User: Which surface of this Neisseria phage associated protein does my 81-residue minibinder cover?

Target: MQYLNEKTLEIRILETDGLYGCDVFDTEGKPLAGVIPEYKSQVEAVAAALDIPGVGLFTDTDQRSKQKLVAVTDALALKYGLNFKNHGGVYRKHDNSHACLNKNGRKGFVLFFTANDKFLTLQGSTCINPEIHYQFDIYVDNDFIVEKVSMLIGS

Starting binder: EEEEEEEEEEDLEDVKLLILIFVAIILAAVNDRPEDDDDVEPEELTITVEVEYDGDENSVYIRVSAGGIEAVARRLLRYRR

Structure prediction before any mutation:
Amino acid sequence: MQYLNEKTLEIRILETDGLYGCDVFDTEGKPLAGVIPEYKSQVEAVAAALDIPGVGLFTDTDQRSKQKLVAVTDALALKYGLNFKNHGGVYRKHDNSHACLNKNGRKGFVLFFTANDKFLTLQGSTCINPEIHYQFDIYVDNDFIVEKVSMLIGS
Amino acid sequence: EEEEEEEEEEDLEDVKLLILIFVAIILAAVNDRPEDDDDVEPEELTITVEVEYDGDENSVYIRVSAGGIEAVARRLLRYRR
């Protein structure tokens, strides 16, 4: 089951070699999502982009918190350079209901995210803050969550 | 019960389709303009999509605009949010 969210979006059309893509922004200019120029028409590119969970216009009940978990953990992984090859990484359960992020070292951390229909819940630990617990309502902006998590881990 | 879930899904699909129809209409209108020329090309085509819900009327307001052209509609929903 999906829900329609109230949104105002700005969509910038991209064109490369006769193929179309687009970038989607909020009214403050923050990038939300986009598709690369691979669509034969502008409308197809926009249709594909509007279905991306990060845009936030349409949300599945069963998928809303899971999409938020994926988006937040992807952003954190990018910010802290996490991967599975170099003593740090991201693990997400295949249904995206849980994720663990860890970074080794003195400034490292372990973060555990759980997603349900009302909350994205963080439990974590760092050397400085050994007991982190925070709940985010699933309607809270992803960038706010990323920024707050960064503050909680002290980086 | 089950009928209500089908109505909600149909309302959502109708809203999705309406948004895309408006995007198509707006893009066609923008692209059909004579170039105003001379080198005044919009370096980027930006489409604005606005969606608001009116709980008193159980309706969705949709506005799509680009290049000074807009399409606006209000769609009455069958399922109450």
């Amino acid at each position: 089951m999906q829900y329609l969210n109230e949104k105002t979006l700005e969509i910038r059309i991209l064109e490369t070699d006769g193929l179309y893509g687009c970038d989607v922004f909020d009214t403050e200019g923050k990038p939300l999502a986009g598709v690369i120029p691979e669509y034969k028409s502008q409308v197809e590119a926009v249709a594909a982009a509007l279905d991306i969970p990060g845009v936030g216009l349409f949300t599945d009940t069963d998928q809303r918190s899971k999409q938020k978990l994926v988006a937040v953990t992807d952003a954190l992984a990018l910010k802290y350079g996490l991967n599975f090859k170099n003593h740090g990484g991201v693990y997400r359960k295949h249904d995206n209901s849980h994720a663990c992020l860890n970074k080794n070292g003195r400034k490292g951390f372990v973060l555990f995210f759980t997603a349900n229909d009302k909350f994205l819940t963080l439990q974590g630990s760092t050397c400085i803050n050994p007991e982190i617990h925070y709940q985010f309502d699933i309607y809270v902006d992803n960038d706010f969550i990323v920024e707050k998590v960064s503050m909680l881990i002290g980086s | 019960e089950e009928e209500e879930e089908e109505e909600e899904e149909e309302d959502l699909e109708d809203v999705k389709l309406l948004i895309l129809i408006f995007v198509a209409i707006i893009l066609a209108a923008v692209n059909d303009r004579p170039e105003d020329d001379d080198d005044v090309e919009p370096e980027e085509l930006t489409i604005t999509v606005e969606v608001e819900y009116d709980g008193d009327e159980n309706s969705v307001y949709i506005r799509v605009s680009a290049g000074g052209i807009e399409a606006v509609a209000r769609r009455l929903l069958r399922y109450r949010r």

Expert: It covers an exposed strand edge, a neighbouring helix and the N-terminal segment. The binder's first strand and the loop before it pair with the backbone of target Lys7 to Ile13, while its first helix lies across target Leu4, Val43, Val46 and Phe58. All structures and binding verdicts here come from computation, not experiment.

User: Each mutant builds on the incumbent, the best binder so far. What about p.Ile47Leu with p.Val49Ile?

Expert: Predicted affinity rises, making this the incumbent. Both strand residues keep their backbone hydrogen bonds. Leu47 trades packing against target Ile13 for Ile11 and Val46, and the larger Ile49 reaches target Ile11 and Leu50. Together they probably fill the hydrophobic groove between strand and helix better.

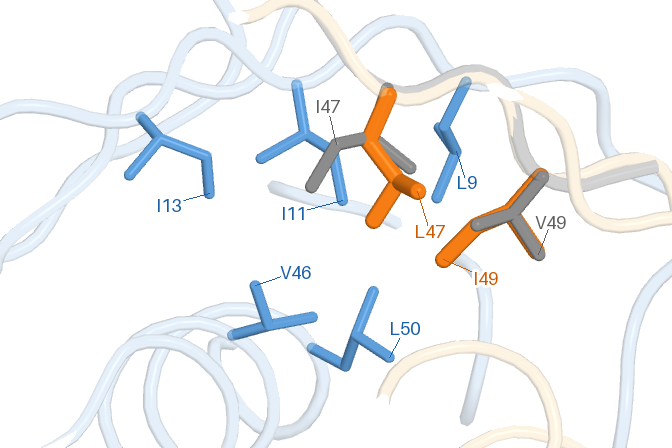
Substitutions p.Ile47Leu and p.Val49Ile, old side chains gray and new orange, with target Ile11, Val46 and Leu50 in blue. Dashes in these pictures mark polar contacts in a single prediction; the description keeps to bonds found in a majority of the models.

User: And p.Leu45Tyr, p.Leu47Ile, p.Thr48Phe and p.Glu52Asn?

Expert: This mutant ranks worse. Loop residue Tyr45 stops packing against target Ile13, position 47 reverts to its earlier contacts, and binder Glu44 loses its salt bridge to target Arg12. Phe48 meets target Glu10, apparently without compensating.

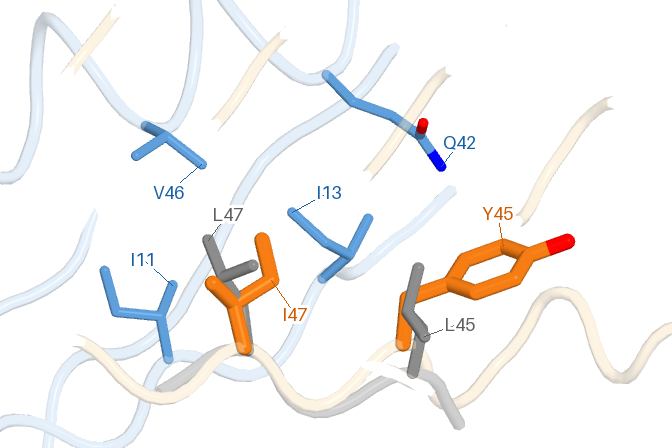
Substitutions p.Leu47Ile and p.Leu45Tyr beside target Ile11 and Ile13.

User: What do p.Leu27Met and p.Glu44Phe do?

Expert: Predicted affinity hardly moves. Helix residue Met27 still touches target Gln42. Phe44 gives up the salt bridge but rests against target Arg12 and Leu14, perhaps an even trade.

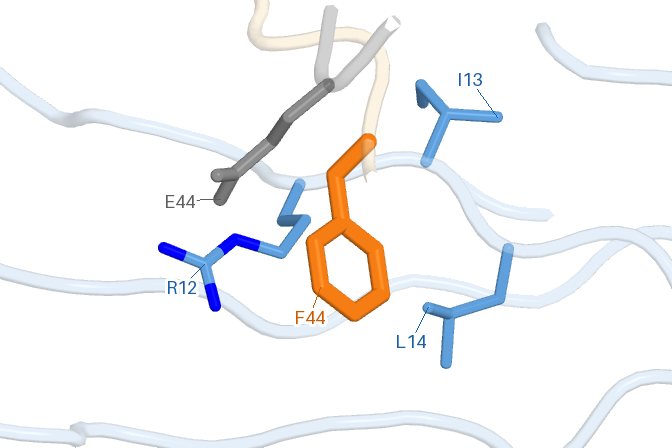
Substitution p.Glu44Phe near target Arg12 and Leu14.

User: How about p.Glu5Pro and p.Leu20Val in the helix?

Expert: The ranking is about level. Pro5 retains target Met1 but loses a salt bridge to Lys118, and the shorter Val20 only grazes target Ala47. Neither old contact seems essential.

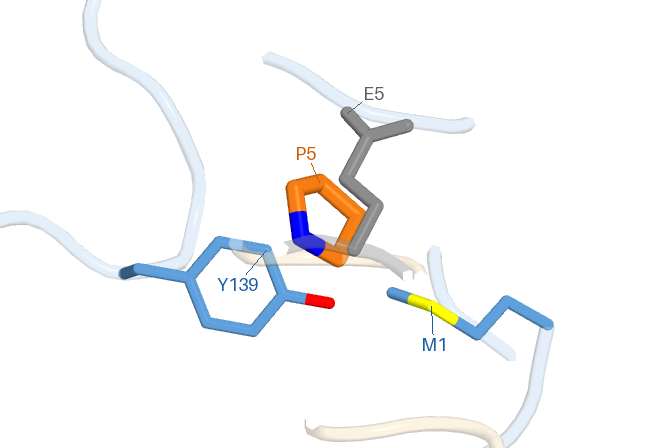
Substitution p.Glu5Pro near target Met1 and Tyr139, with the old binder overlaid on the new pose.

User: What follows from p.Val15Trp, p.Leu45Glu, p.Ile49Gln and p.Glu50Gln?

Expert: Predicted affinity falls sharply, and the binder cannot be placed reliably. Polar groups replace side chains that covered target Ile13, Ile11 and Leu50, and tryptophan may crowd target Leu4, but the cause remains conjecture.

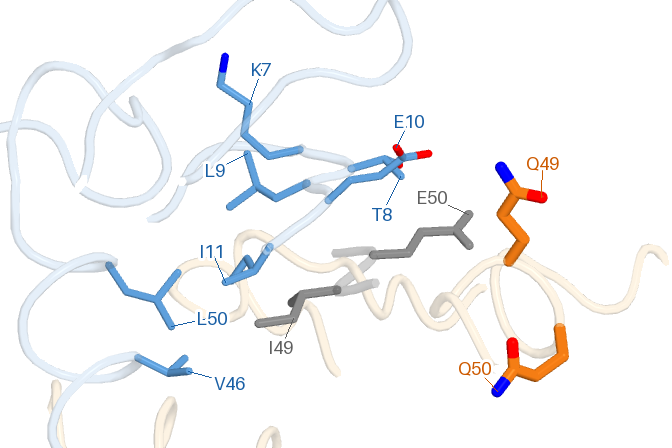
Substitutions p.Ile49Gln and p.Glu50Gln, overlaid on the earlier pose, near target Leu9, Ile11 and Leu50.

User: And p.Val23Tyr, p.Leu45Tyr, p.Leu47Asn and p.Arg81Leu?

Expert: They rank far worse. Although Tyr23 touches target Val43 and Val46, Tyr45 lets go of target Ile13, and Leu81 loses hydrogen bonds to target Tyr3 and Leu4. Asn47 keeps the strand pairing, but its amide probably suits the greasy groove poorly.

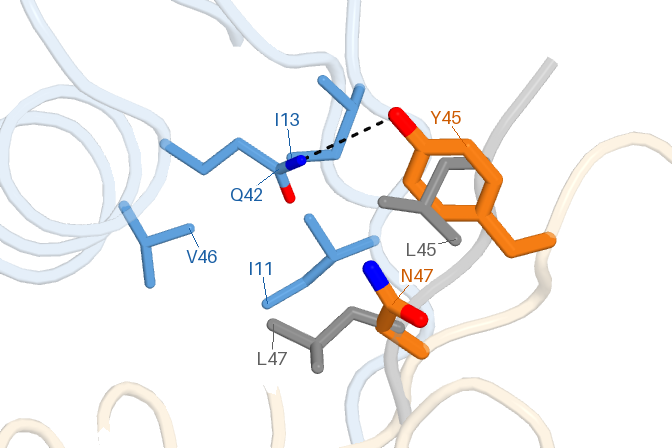
Substitutions p.Leu47Asn and p.Leu45Tyr beside target Ile11, Ile13 and Val46.

User: What about p.Glu8Met with p.Lys16Glu?

Expert: The pair is predicted to weaken binding. These helix positions lose their hydrogen bonds to target Tyr139 and Gln2, respectively. Glu16 still touches target Phe58, but nearby target Asp51 may repel it.

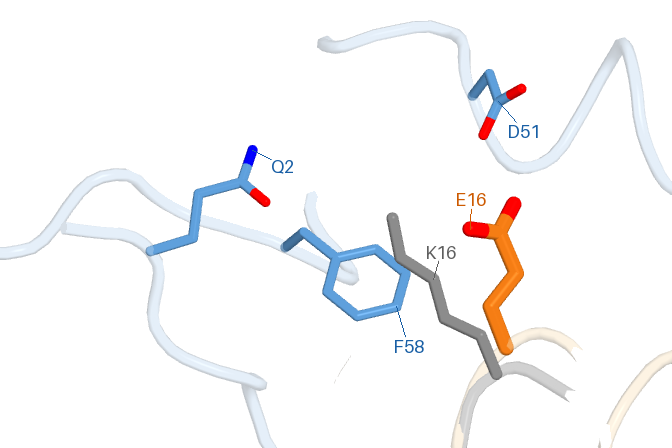
Substitution p.Lys16Glu among target Gln2, Asp51 and Phe58.

User: How do p.Leu45Val and p.Leu47Val fare?

Expert: They rank about the same. Both backbone hydrogen bonds survive, and Val45 still covers target Ile13, though Val47 loses its packing. Smaller aliphatic residues seem tolerable here.

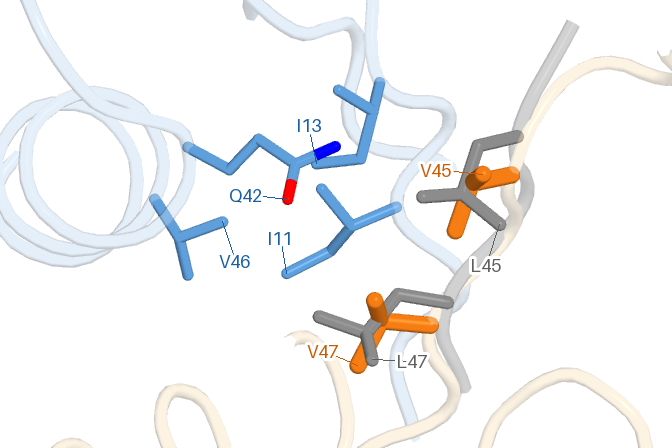
Substitutions p.Leu45Val and p.Leu47Val beside target Ile11 and Ile13.

User: And p.Asn31Ala, p.Ile49Asn, p.Glu52Asn and p.Tyr79Val?

Expert: Predicted affinity falls steeply, with no trustworthy docking arrangement. The side chains contacting target Gln42, Leu50 and Tyr139 change together. Another polar residue at binder position 49 is suggestive, though not isolated.

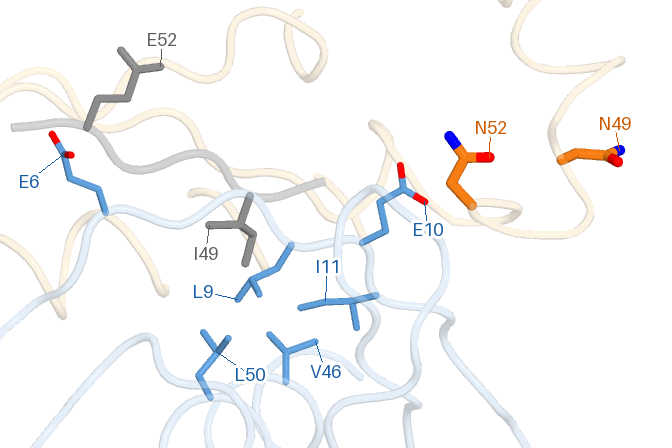
Substitutions p.Ile49Asn and p.Glu52Asn, overlaid on the earlier pose, near target Glu6, Ile11 and Leu50.

User: What happens with p.Leu45Ser and p.Leu47Glu?

Expert: The mutant ranks worse. The binder sits differently, and neither position holds target Ile11 or Ile13, even through the backbone. Since two valines are tolerated, lost hydrophobicity is the likely reason.

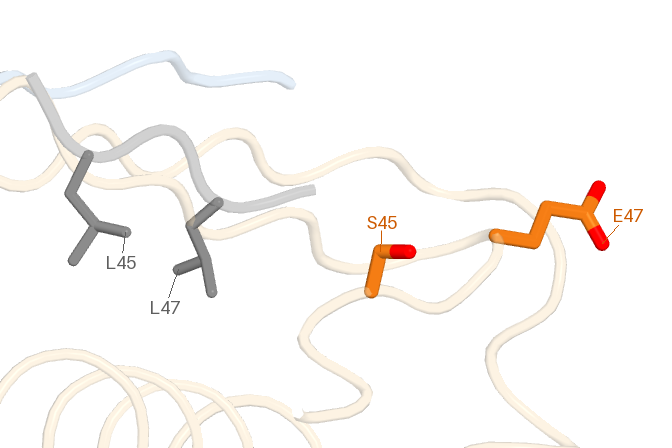
Substitutions p.Leu45Ser and p.Leu47Glu, with the old binder overlaid on the new pose.

User: How about p.Glu5Arg, p.Glu9Arg, p.Leu12Ile and p.Tyr79Ala?

Expert: This set is predicted to strengthen binding and becomes the incumbent. Arg5 leaves target Met1, forms a salt bridge with Asp137 and lies against Thr61, Lys118, Ile138 and Tyr139. Ile12 and Ala79 meet target Tyr3, while Arg9 has no lasting partner. Binder Glu8 now pairs with target Arg64, and binder Asp11 hydrogen-bonds to target Tyr3. This broader network may explain the gain, but no single substitution can claim it.

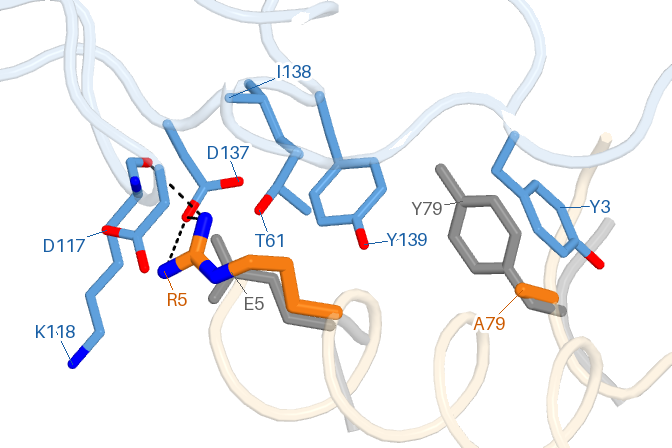
Substitutions p.Glu5Arg and p.Tyr79Ala near target Tyr3, Asp137 and Tyr139, with the old binder overlaid on the new pose.

User: And p.Glu4Gln, p.Arg5Glu, p.Glu8Lys and p.Leu20Lys?

Expert: Predicted affinity falls. The helix loses its salt bridges to target Asp137 and Arg64, along with contacts to Tyr3 and Tyr139. Lys20 also gives up target Ala47, a nonpolar spot unlikely to welcome charge.

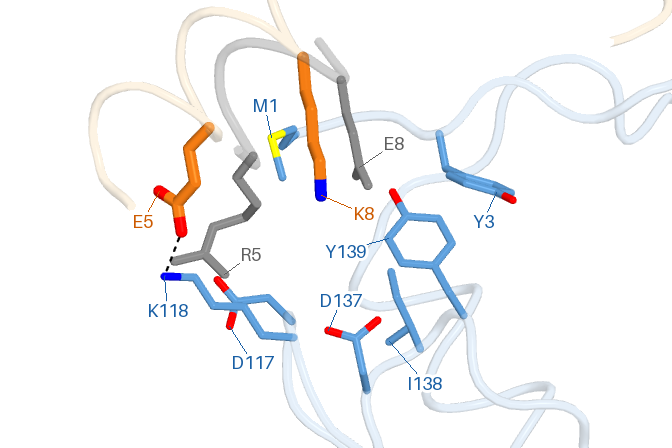
Substitutions p.Arg5Glu and p.Glu8Lys near target Met1, Lys118 and Asp137.

User: What about p.Glu8Leu, p.Ala79Ile, p.Arg80Ile and p.Arg81Glu?

Expert: That ranks far worse. The binder's tail releases target Gln2, Tyr3 and Leu4, and Leu8 cannot bridge to target Arg64. Loosening both grips around target Tyr3 plausibly explains the large drop.

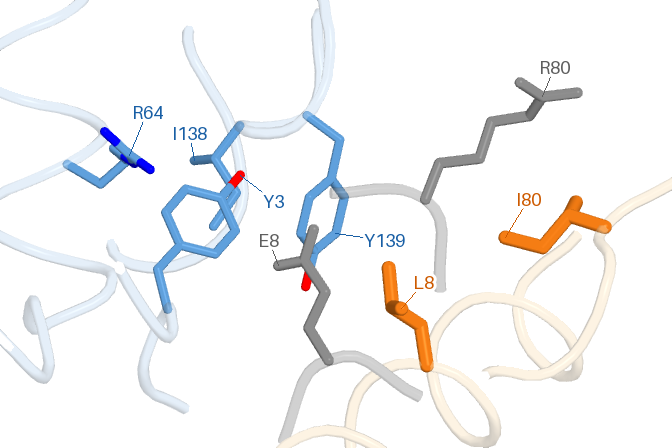
Substitutions p.Glu8Leu and p.Arg80Ile near target Tyr3, Arg64 and Tyr139.

User: How do p.Glu4Met, p.Lys16Gln, p.Leu45Met and p.Glu50Arg fare?

Expert: They are predicted to weaken binding. Met4 loses target Tyr139, and neutral Gln16 lacks the incumbent's salt bridge to target Asp51. Contacts at binder positions 45 and 50 are unchanged, so the helix losses may matter more.

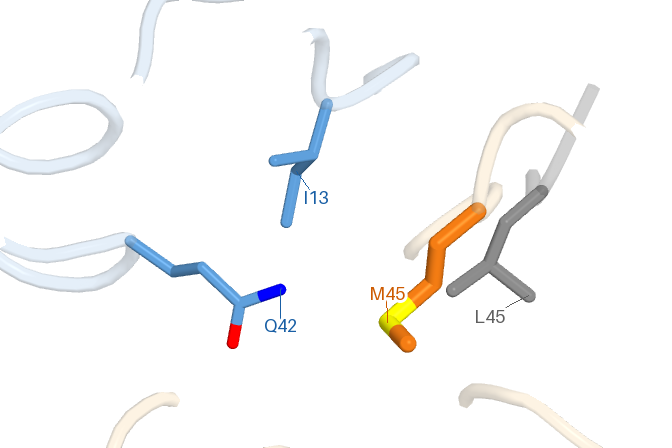
Substitution p.Leu45Met beside target Ile13 and Gln42.

User: And p.Arg5Glu, p.Phe22Leu, p.Glu50Ser and p.Arg80Pro?

Expert: Predicted affinity holds roughly steady. Glu5 loses most of arginine's contacts and sits near the like-charged target Asp137, while Ser50 touches target Thr8 and the other two contribute little contact. The contacts don't explain this result, which cautions against calling Arg5 essential.

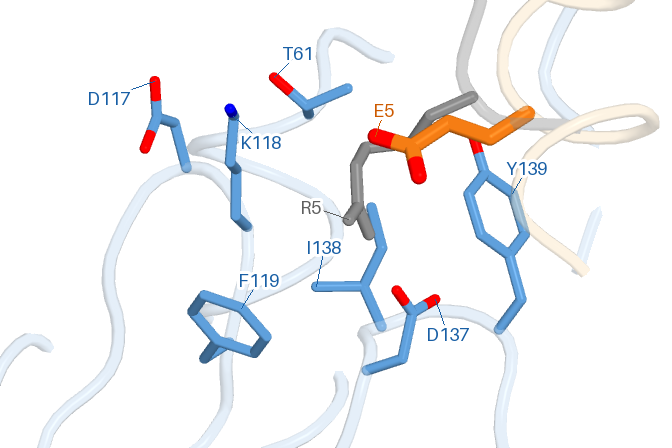
Substitution p.Arg5Glu near target Lys118, Asp137 and Tyr139.

User: What do p.Glu8Arg and p.Tyr53Arg do?

Expert: Together they rank worse. Arg8 loses the bridge to target Arg64, and binder Asp11 leaves target Tyr3. On the strand, Arg53 keeps tyrosine's contacts with target Glu6.

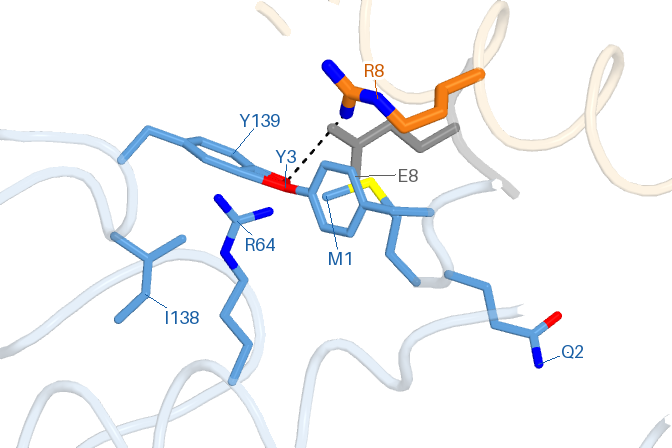
Substitution p.Glu8Arg among target Tyr3, Arg64 and Tyr139.

User: And p.Glu50Arg with p.Tyr53Arg?

Expert: Again predicted affinity falls. Arg50 touches target Thr8, Arg53 retains target Glu6, and binder Ala79 loses packing against target Tyr3. These modest changes explain little, though both mutants carrying Arg53 rank worse.

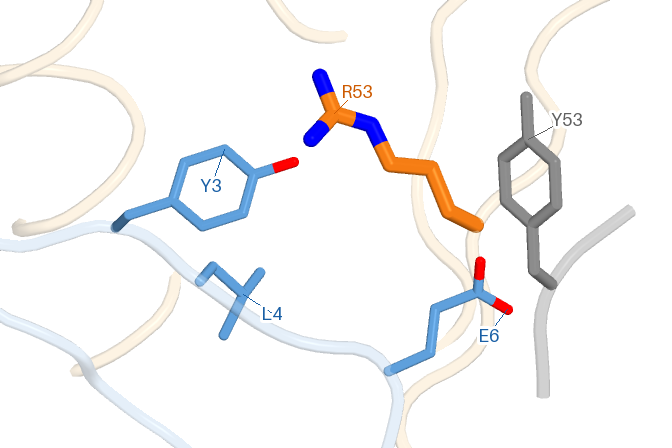
Substitution p.Tyr53Arg near target Tyr3, Leu4 and Glu6.

User: How about p.Glu8Arg with p.Leu45Val?

Expert: The ranking is essentially unchanged. Val45 preserves the contacts with target Ile13. Arg8 loses target Arg64 and Tyr139, perhaps offset by a new salt bridge from binder Arg5 to target Asp117. Binder Glu8 therefore seems replaceable.

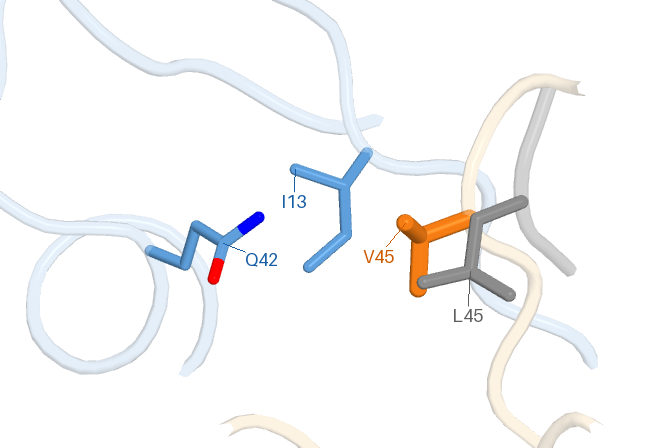
Substitution p.Leu45Val beside target Ile13 and Gln42.

User: Which design is best overall, and what does this target want?

Expert: The best carries p.Ile47Leu, p.Val49Ile, p.Glu5Arg, p.Glu9Arg, p.Leu12Ile and p.Tyr79Ala. It ranks far better than the start, with a confidently predicted interface.

Final binder: EEEEREEEREDIEDVKLLILIFVAIILAAVNDRPEDDDDVEPEELTLTIEVEYDGDENSVYIRVSAGGIEAVARRLLRARR

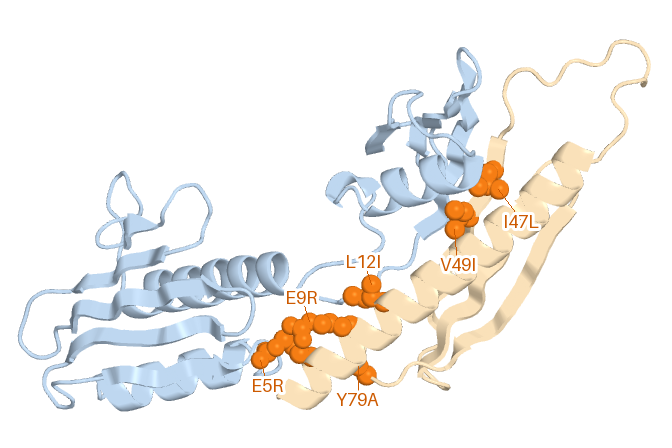
The final complex, target pale blue and binder pale orange, with side chains changed from the start as orange spheres.

The predictions favor a binder strand paired with target Lys7 to Ile13 and supported by aliphatic side chains: leucine or valine at 45 and 47, and isoleucine at 49. In the helix, they favor Ile12 and Val15 against target Phe58, and Lys16 near target Asp51. Binder Arg5 and Glu8 complement target Asp137 and Arg64, though each can be replaced in some combinations. In the tail, Ala79 and Arg81 hold the target's N-terminal segment.

Judging from combined substitutions, the predictions disfavor polar residues at binder positions 45, 47 and 49, tyrosine at 45, loss of Lys16, arginine at 50 or 53, and changes that detach the tail.